A glutamate stood out as the only acidic residue in a largely hydrophobic site on bacterial flagellar protein D, the target of a helical minibinder of 85 residues.

The target had this sequence: MISVTRLNGKPITVNALLIETIEETPDTMITLITGKKIMVLEKVPETVNKVQQYVQSIGLISSQLLRTDSGGV

The starting binder had this sequence: PSVKELLERIKSILEREPSSAGFRRAAALGDEVIELGKREGILAAMRDVTEELEEVEARDHEGSAAMQQRAYVLVATYRRLRALQ

Structure prediction before any mutation:
């Protein structure tokens, strides 16, 4: 999850795993994989940094979750 | 089983067993969704996966390991179906 701010100032959280694109239009527009679009106050570089930090924080967790146990039956 | 039934099994497994073993079983069901989509309709399967992704989005506040694993499997499944379209 990443914290962003809607254009009206409302704080929201967005699941970074669902983010498909982040574009400048000229405001920052987040497009989710579902096609949903969210306009936010944060600039594109800041939004990208938040997503990168989130992905890094779960990278070790995701690696552990993808690891298969050797105890098959 | 239908695509919707397979997606429900993915959700159920990850809610009960958010472990490496649970994740492997859920990922295997994602593969089954893709094979069923190939047989019965890729666009229909994509719509069903999208409905599940919308539920995950609506429940963002939970932020649990089960939610992260489910989002991962669903996004991967959607992208694989889209690549076949």
């Amino acid at each position: 999850m990443i914290s962003v701010t809607r254009l009206n100032g409302k704080p929201i959280t967005v699941n970074a795993l669902l983010i498909e694109t982040i574009e400048e239009t000229p405001d920052t527009m987040i497009t989710l994989i579902t096609g949903k679009k969210i306009m936010v106050l944060e600039k594109v570089p800041e939004t990208v940094n938040k997503v990168q930090q989130y992905v890094q924080s779960i990278g070790l967790i995701s690696s552990q979750l993808l690891r298969t146990d050797s105890g098959g039956v | 089983p239908s695509v919707k039934e397979l997606l429900e099994r993915i959700k159920s497994i990850l809610e009960r067993e958010p472990s490496s073993a649970g994740f492997r079983r859920a990922a295997a069901l994602g593969d089954e969704v893709i094979e069923l989509g190939k047989r019965e309709g890729i666009l229909a399967a994509m719509r069903d996966v999208t409905e599940e992704l919308e539920e995950v989005e609506a429940r963002d506040h939970e932020g649990s390991a089960a939610m992260q694993q489910r989002a991962y499997v669903l996004v991967a499944t959607y992208r694989r179906l889209r690549a076949l379209q």

All structures and outcomes were computed rather than measured, with each effect drawn from a comparison of predicted interfaces.

In the starting complex, binder helix 3 lay against Leu18, Leu32 and Thr34 of the target. Helix 4 covered the target's Leu17 and Ile33 and reached that glutamate, Glu20. Each design was made from the best one so far, called the parent, and was compared with it.

L53S, in binder helix 3, ranked lower than the starting design. Leu53 had only grazed the target's Leu18, Ile33 and Thr34, yet with serine the binder could not be placed reliably. The leucine may have supported the helix or sheltered the hydrophobic surface more than its light contacts suggested.

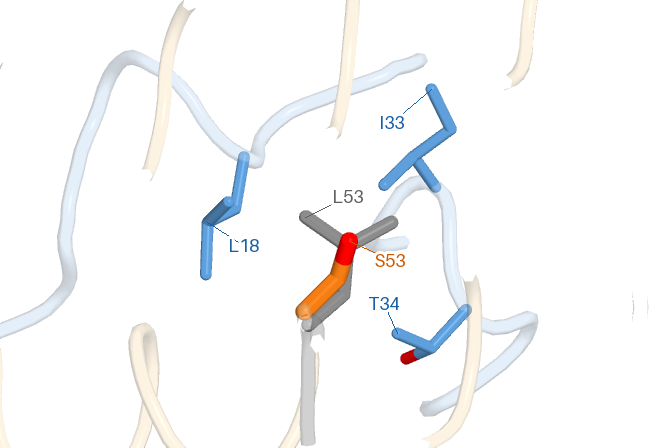
L53S laid onto the parent's pose, with the old side chain in gray, the new one in orange, and target Leu18, Ile33 and Thr34 in blue. Throughout, dashed lines are the polar contacts of just the one model drawn; the description keeps to bonds found in a majority of the models.

R79K, in helix 4, left the ranking about the same, and the parent was retained. Arg79 had formed a salt bridge with target Glu20 and rested against Ile33. Lysine kept only the Ile33 contact, the pose shifted, and binder Asp60 left target Met1. Another long, positive side chain was apparently an adequate replacement even without the bridge.

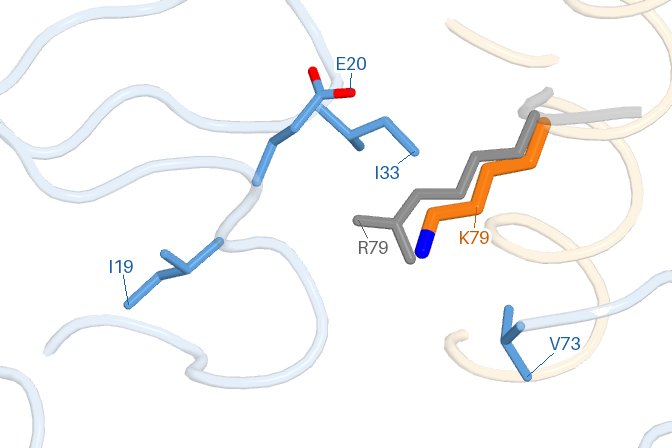
R79K with target Ile19, Glu20 and Ile33.

Q68N, also in helix 4, was predicted to boost binding and was carried forward. Gln68 had brushed the target's Leu17, Tyr54 and Ile58, whereas asparagine settled against Leu17 and hydrogen-bonded to Tyr54. Shortening the side chain by one methylene probably put the amide at a better distance from the tyrosine.

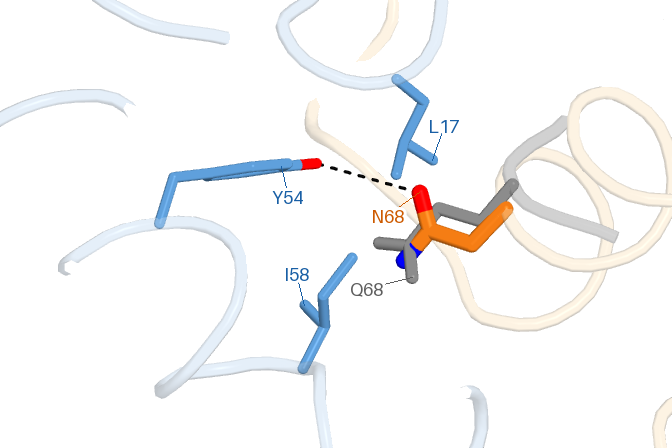
Q68N with target Leu17, Tyr54 and Ile58.

D60A, in the loop after helix 3, ranked higher and gave the next parent. Asp60 had by then no consistent partner, while alanine nestled against target Met1 and Thr13, although binder Glu57 lost its contact with target Leu18. A methyl group likely suited this uncharged edge better than a carboxylate, which is costly to remove from water.

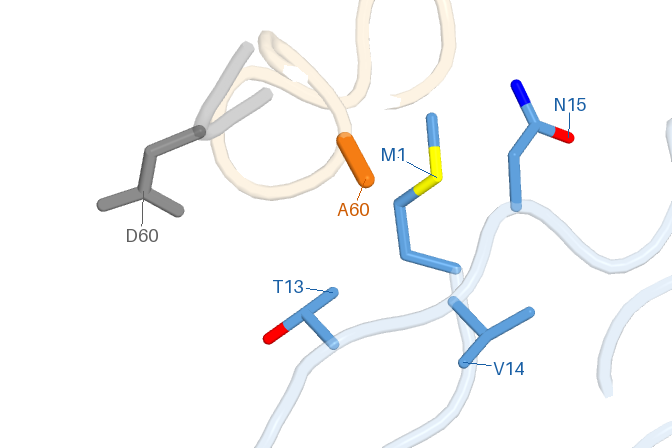
D60A, with the old binder laid onto the new pose, beside target Met1, Thr13, Val14 and Asn15.

R79N diminished predicted binding. The salt bridge to target Glu20 disappeared, and the short asparagine hardly reached Ile33. Binder Glu57 regained target Leu18, but this evidently did not compensate. Unlike lysine, asparagine gave up both length and charge, and either loss could have mattered.

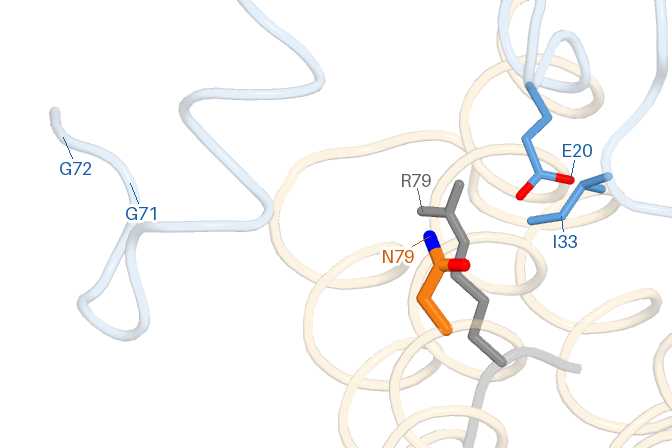
R79N with target Glu20 and Ile33.

With Y72R in helix 4, the design ranked higher and became the parent. Tyr72 had made no lasting contact with the target, but arginine lay against the target's Leu60. Its flexible hydrocarbon stem could plausibly reach a leucine that the rigid ring had missed, while leaving the charged tip in water.

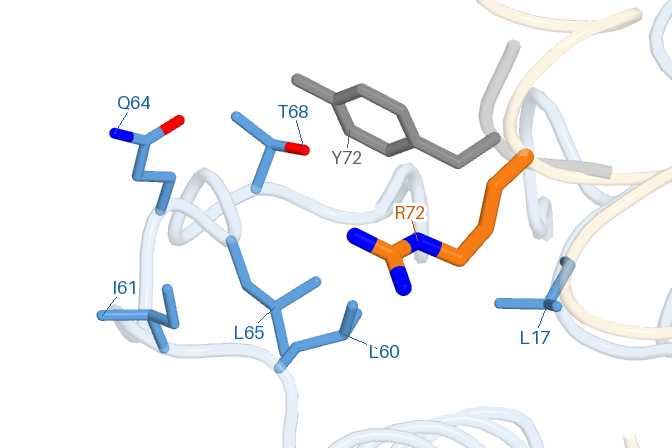
Y72R with target Leu17, Leu60, Ile61, Gln64 and Leu65.

E57A, in helix 3, ranked far lower. Glu57 had been seen against the target's Leu18 and Leu32, with a salt bridge to Lys36, and the alanine design had no dependable docking arrangement. The position appeared to need a side chain long enough to cross the leucines and present a polar group beyond them.

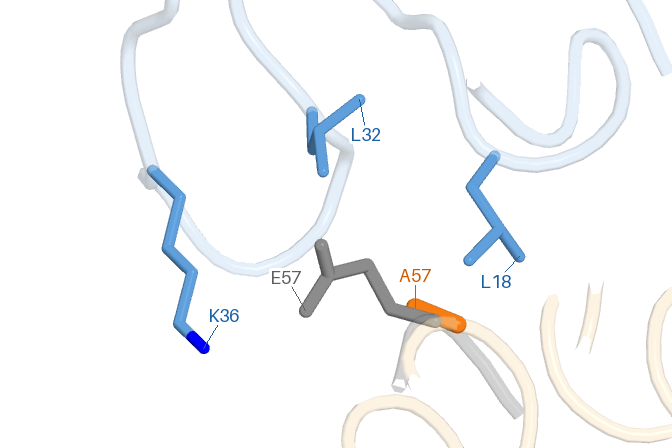
E57A laid onto the parent's pose, with target Leu18, Leu32 and Lys36.

E54D, one turn earlier in the same helix, made no appreciable difference and was not kept. Glutamate and aspartate both just skimmed target Thr34, so the length of the acidic side chain seemed unimportant at this peripheral position.

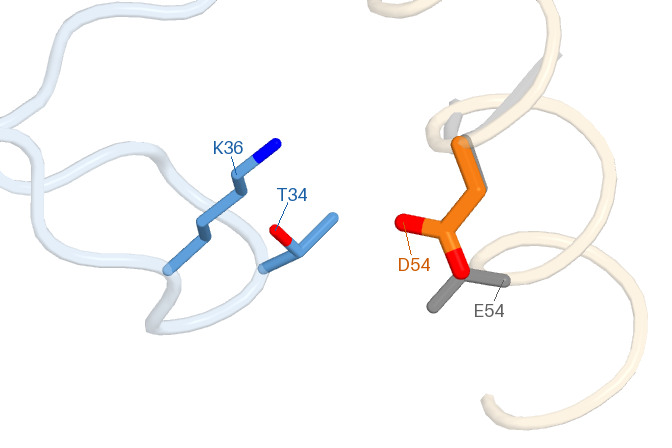
E54D with target Thr34 and Lys36.

E54L was predicted to diminish binding. Leucine made firmer contact with target Thr34 than glutamate had, and binder Glu57 gained a hydrogen bond to the same threonine, so the contacts did not explain the decline. Since aspartate had been tolerated, this edge position may have preferred an acidic, well-hydrated residue.

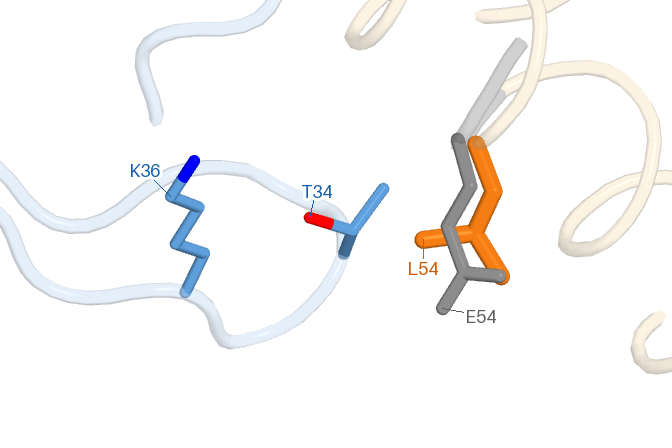
E54L with target Thr34 and Lys36.

R79Q ranked below the parent. Glutamine preserved the contact with target Ile33 but could not form the salt bridge to Glu20. Lysine had made that same contact without a penalty, which suggested that a positive charge near the glutamate was useful even without a direct ion pair.

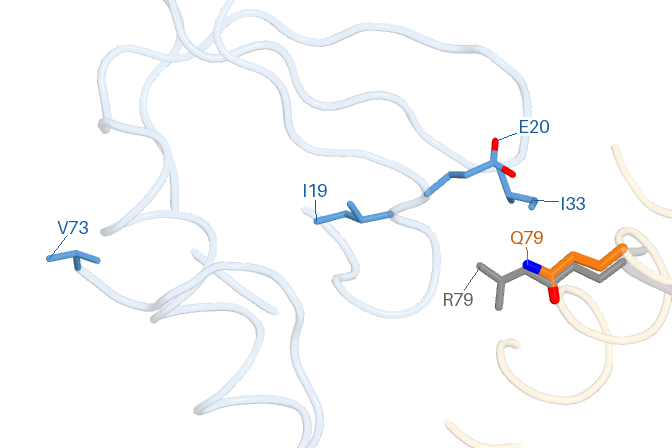
R79Q with target Ile19, Glu20 and Ile33.

Predicted binding fell with R82A, near the end of helix 4. Arg82 had formed a salt bridge with target Glu20, whereas alanine found no regular partner. The losses spread along the helix: binder Asn68 left target Leu17, Val75 left target Ile33, and Arg79 lost its own bridge to Glu20. Arg82 may therefore have held the whole helix in position.

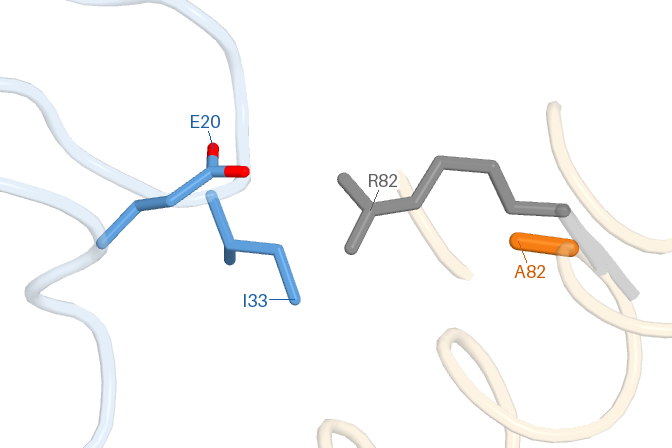
R82A with target Glu20 and Ile33.

V56L+G63S, in helix 3 and the following loop, ranked higher, and both substitutions passed into the parent. Val56 had rested on target Leu18, while leucine only lightly met Asn15 and Leu18. Serine kept glycine's faint contact with target Met1 and added another with Tyr54. Nearby, binder Glu57 traded its salt bridge with target Lys36 for packing and a hydrogen bond at Thr34. That rearrangement may have helped, but neither substitution could be credited alone.

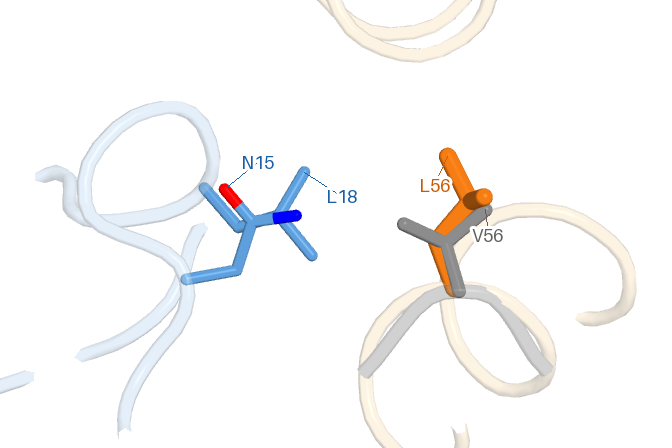
V56L with target Asn15 and Leu18.

E57Y sharply diminished predicted binding. In the parent, Glu57 fitted against the target's Leu18, Leu32 and Thr34 and hydrogen-bonded to the threonine, but with tyrosine no trustworthy pose emerged. Where alanine had probably been too small for this space, the aromatic ring was probably too bulky.

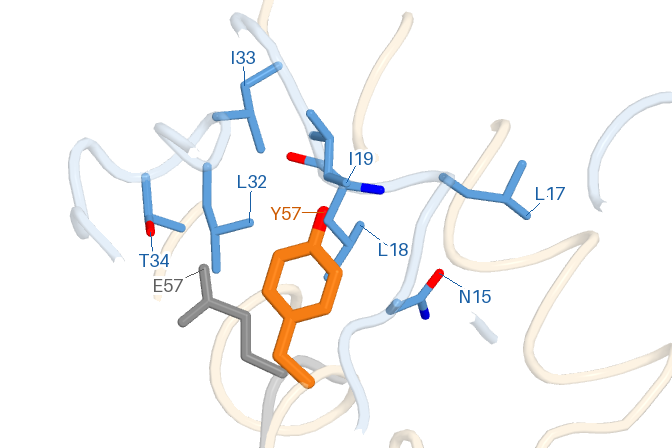
E57Y laid onto the parent's pose, with target Asn15, Leu18, Leu32 and Thr34.

M67H, early in helix 4, ranked far below the parent. Histidine pressed against target Met1, which methionine had scarcely touched. Meanwhile, binder Glu57 returned to target Lys36 and gave up its contacts with Leu18 and Thr34, including the hydrogen bond. The stiffer, more polar ring may have made its local contact at the expense of the fit of helix 3.

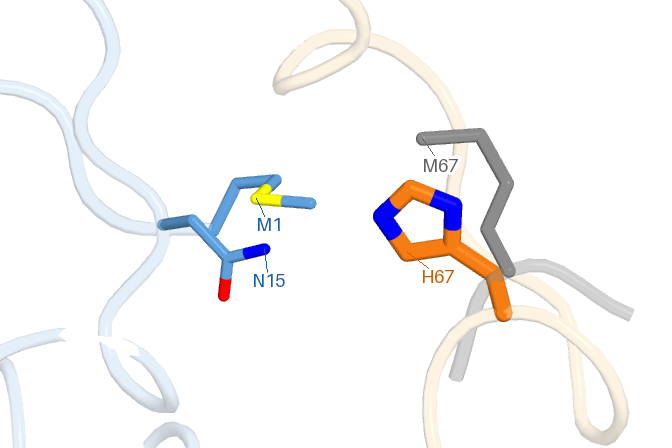
M67H with target Met1 and Asn15.

The loop substitution A60Y lowered the ranking. Ala60 sat against target Val14 in this parent, and tyrosine replaced that packing with a backbone hydrogen bond to Thr13. Together with the aspartate result, this pointed to a preference for a small, nonpolar residue that let the loop lie close to the target strand.

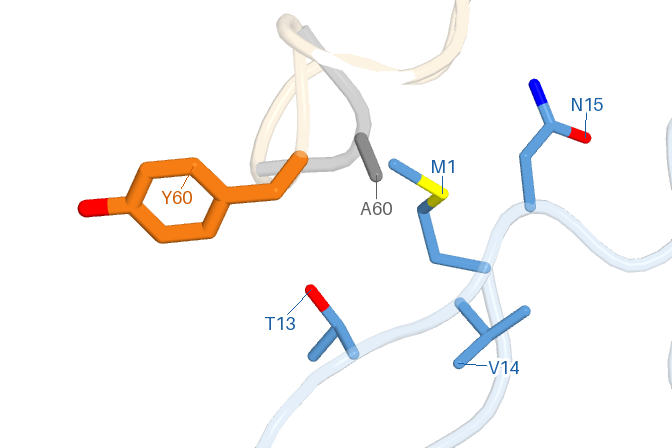
A60Y with target Met1, Thr13, Val14 and Asn15.

N68P+V75T, both in helix 4, was predicted to diminish binding greatly. Proline contacted target Leu17 and Ile58 but lacked asparagine's hydrogen bond to Tyr54, and threonine stayed on Ile33 as valine had. Binder Met67 gained target Met1, while Glu57 lost its packing on target Thr34. Proline could have distorted the helix, and threonine brought a hydroxyl to a hydrophobic contact, but their effects could not be separated.

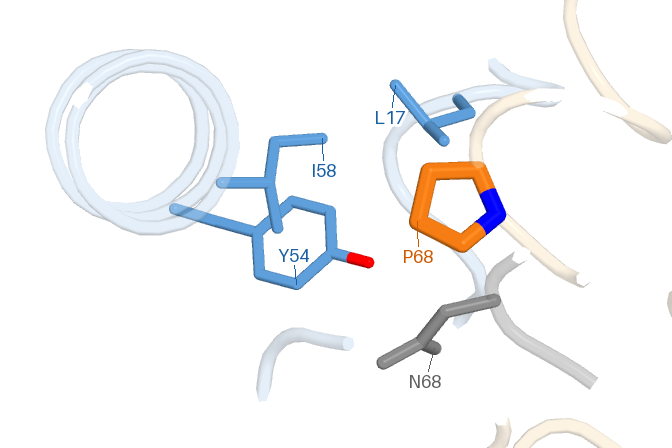
N68P with target Leu17, Tyr54 and Ile58.

E57Q ranked higher and was kept. Glutamate had engaged the target's Leu18, Leu32 and Thr34. Glutamine retained Leu32, added Val14 and hydrogen-bonded to the backbone of Thr13 and Asn15. Binder Ala60 also gained target Asn15, while binder Leu53 lost its contact with Ile33. An amide has nearly the size of a carboxylate but can donate hydrogen bonds as well as accept them, which likely suited the exposed backbone.

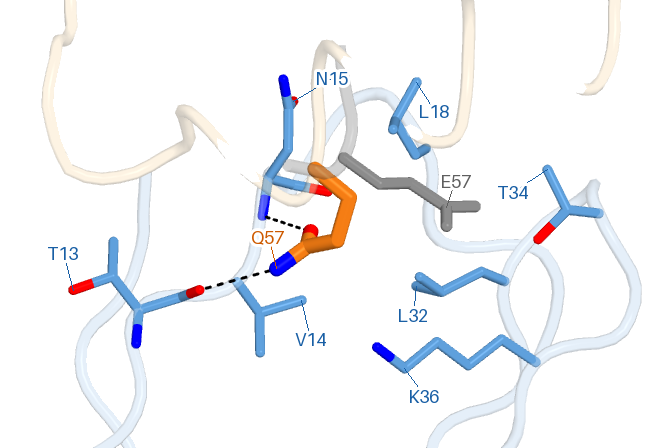
E57Q with target Thr13, Val14, Asn15, Leu18, Leu32 and Thr34.

The best design overall was thus V56L+E57Q+D60A+G63S+Q68N+Y72R. It ranked far higher than the start, and its interface was predicted with confidence.

Its sequence was: PSVKELLERIKSILEREPSSAGFRRAAALGDEVIELGKREGILAAMRDVTEELEELQARAHESSAAMNQRARVLVATYRRLRALQ

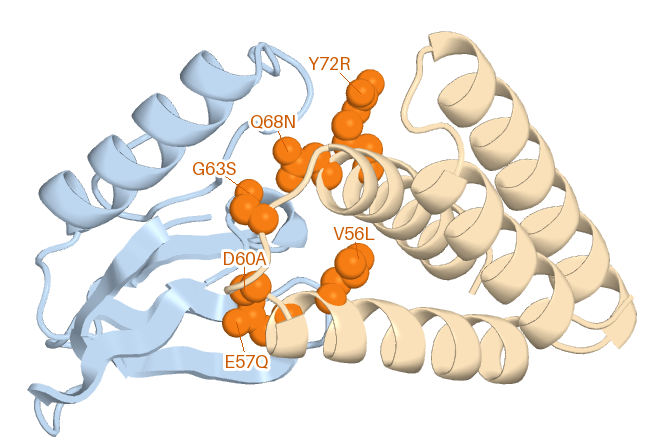
The final complex, with the target in pale blue, the binder in pale orange, and the side chains that differ from the start as orange spheres.

The predictions favored a binder that covered the target's hydrophobic residues and placed polar groups precisely around them. On helix 3, position 57 called for a medium-length polar side chain, best of all a glutamine bonded to the target backbone, while Thr50 and Leu53 lay against target Thr34. The loop did best with a small alanine at 60, and Leu56 and Ser63 were favored as a pair. On helix 4, the short amide of Asn68 met target Tyr54 and joined Ala71 over target Leu17, and the long Arg72 reached target Leu60. Binder Val75, Tyr78 and a long, positive residue at 79 surrounded target Ile33, and Arg82 paired with target Glu20.

The predictions disfavored a tiny or aromatic residue at binder position 57, serine at 53, leucine at 54, tyrosine at 60, histidine at 67, loss of positive charge at 79 or 82, and proline at 68 combined with threonine at 75. Closer local packing was not sufficient, as positions 54 and 67 showed, so each substitution was best judged by its effect on the whole modelled interface.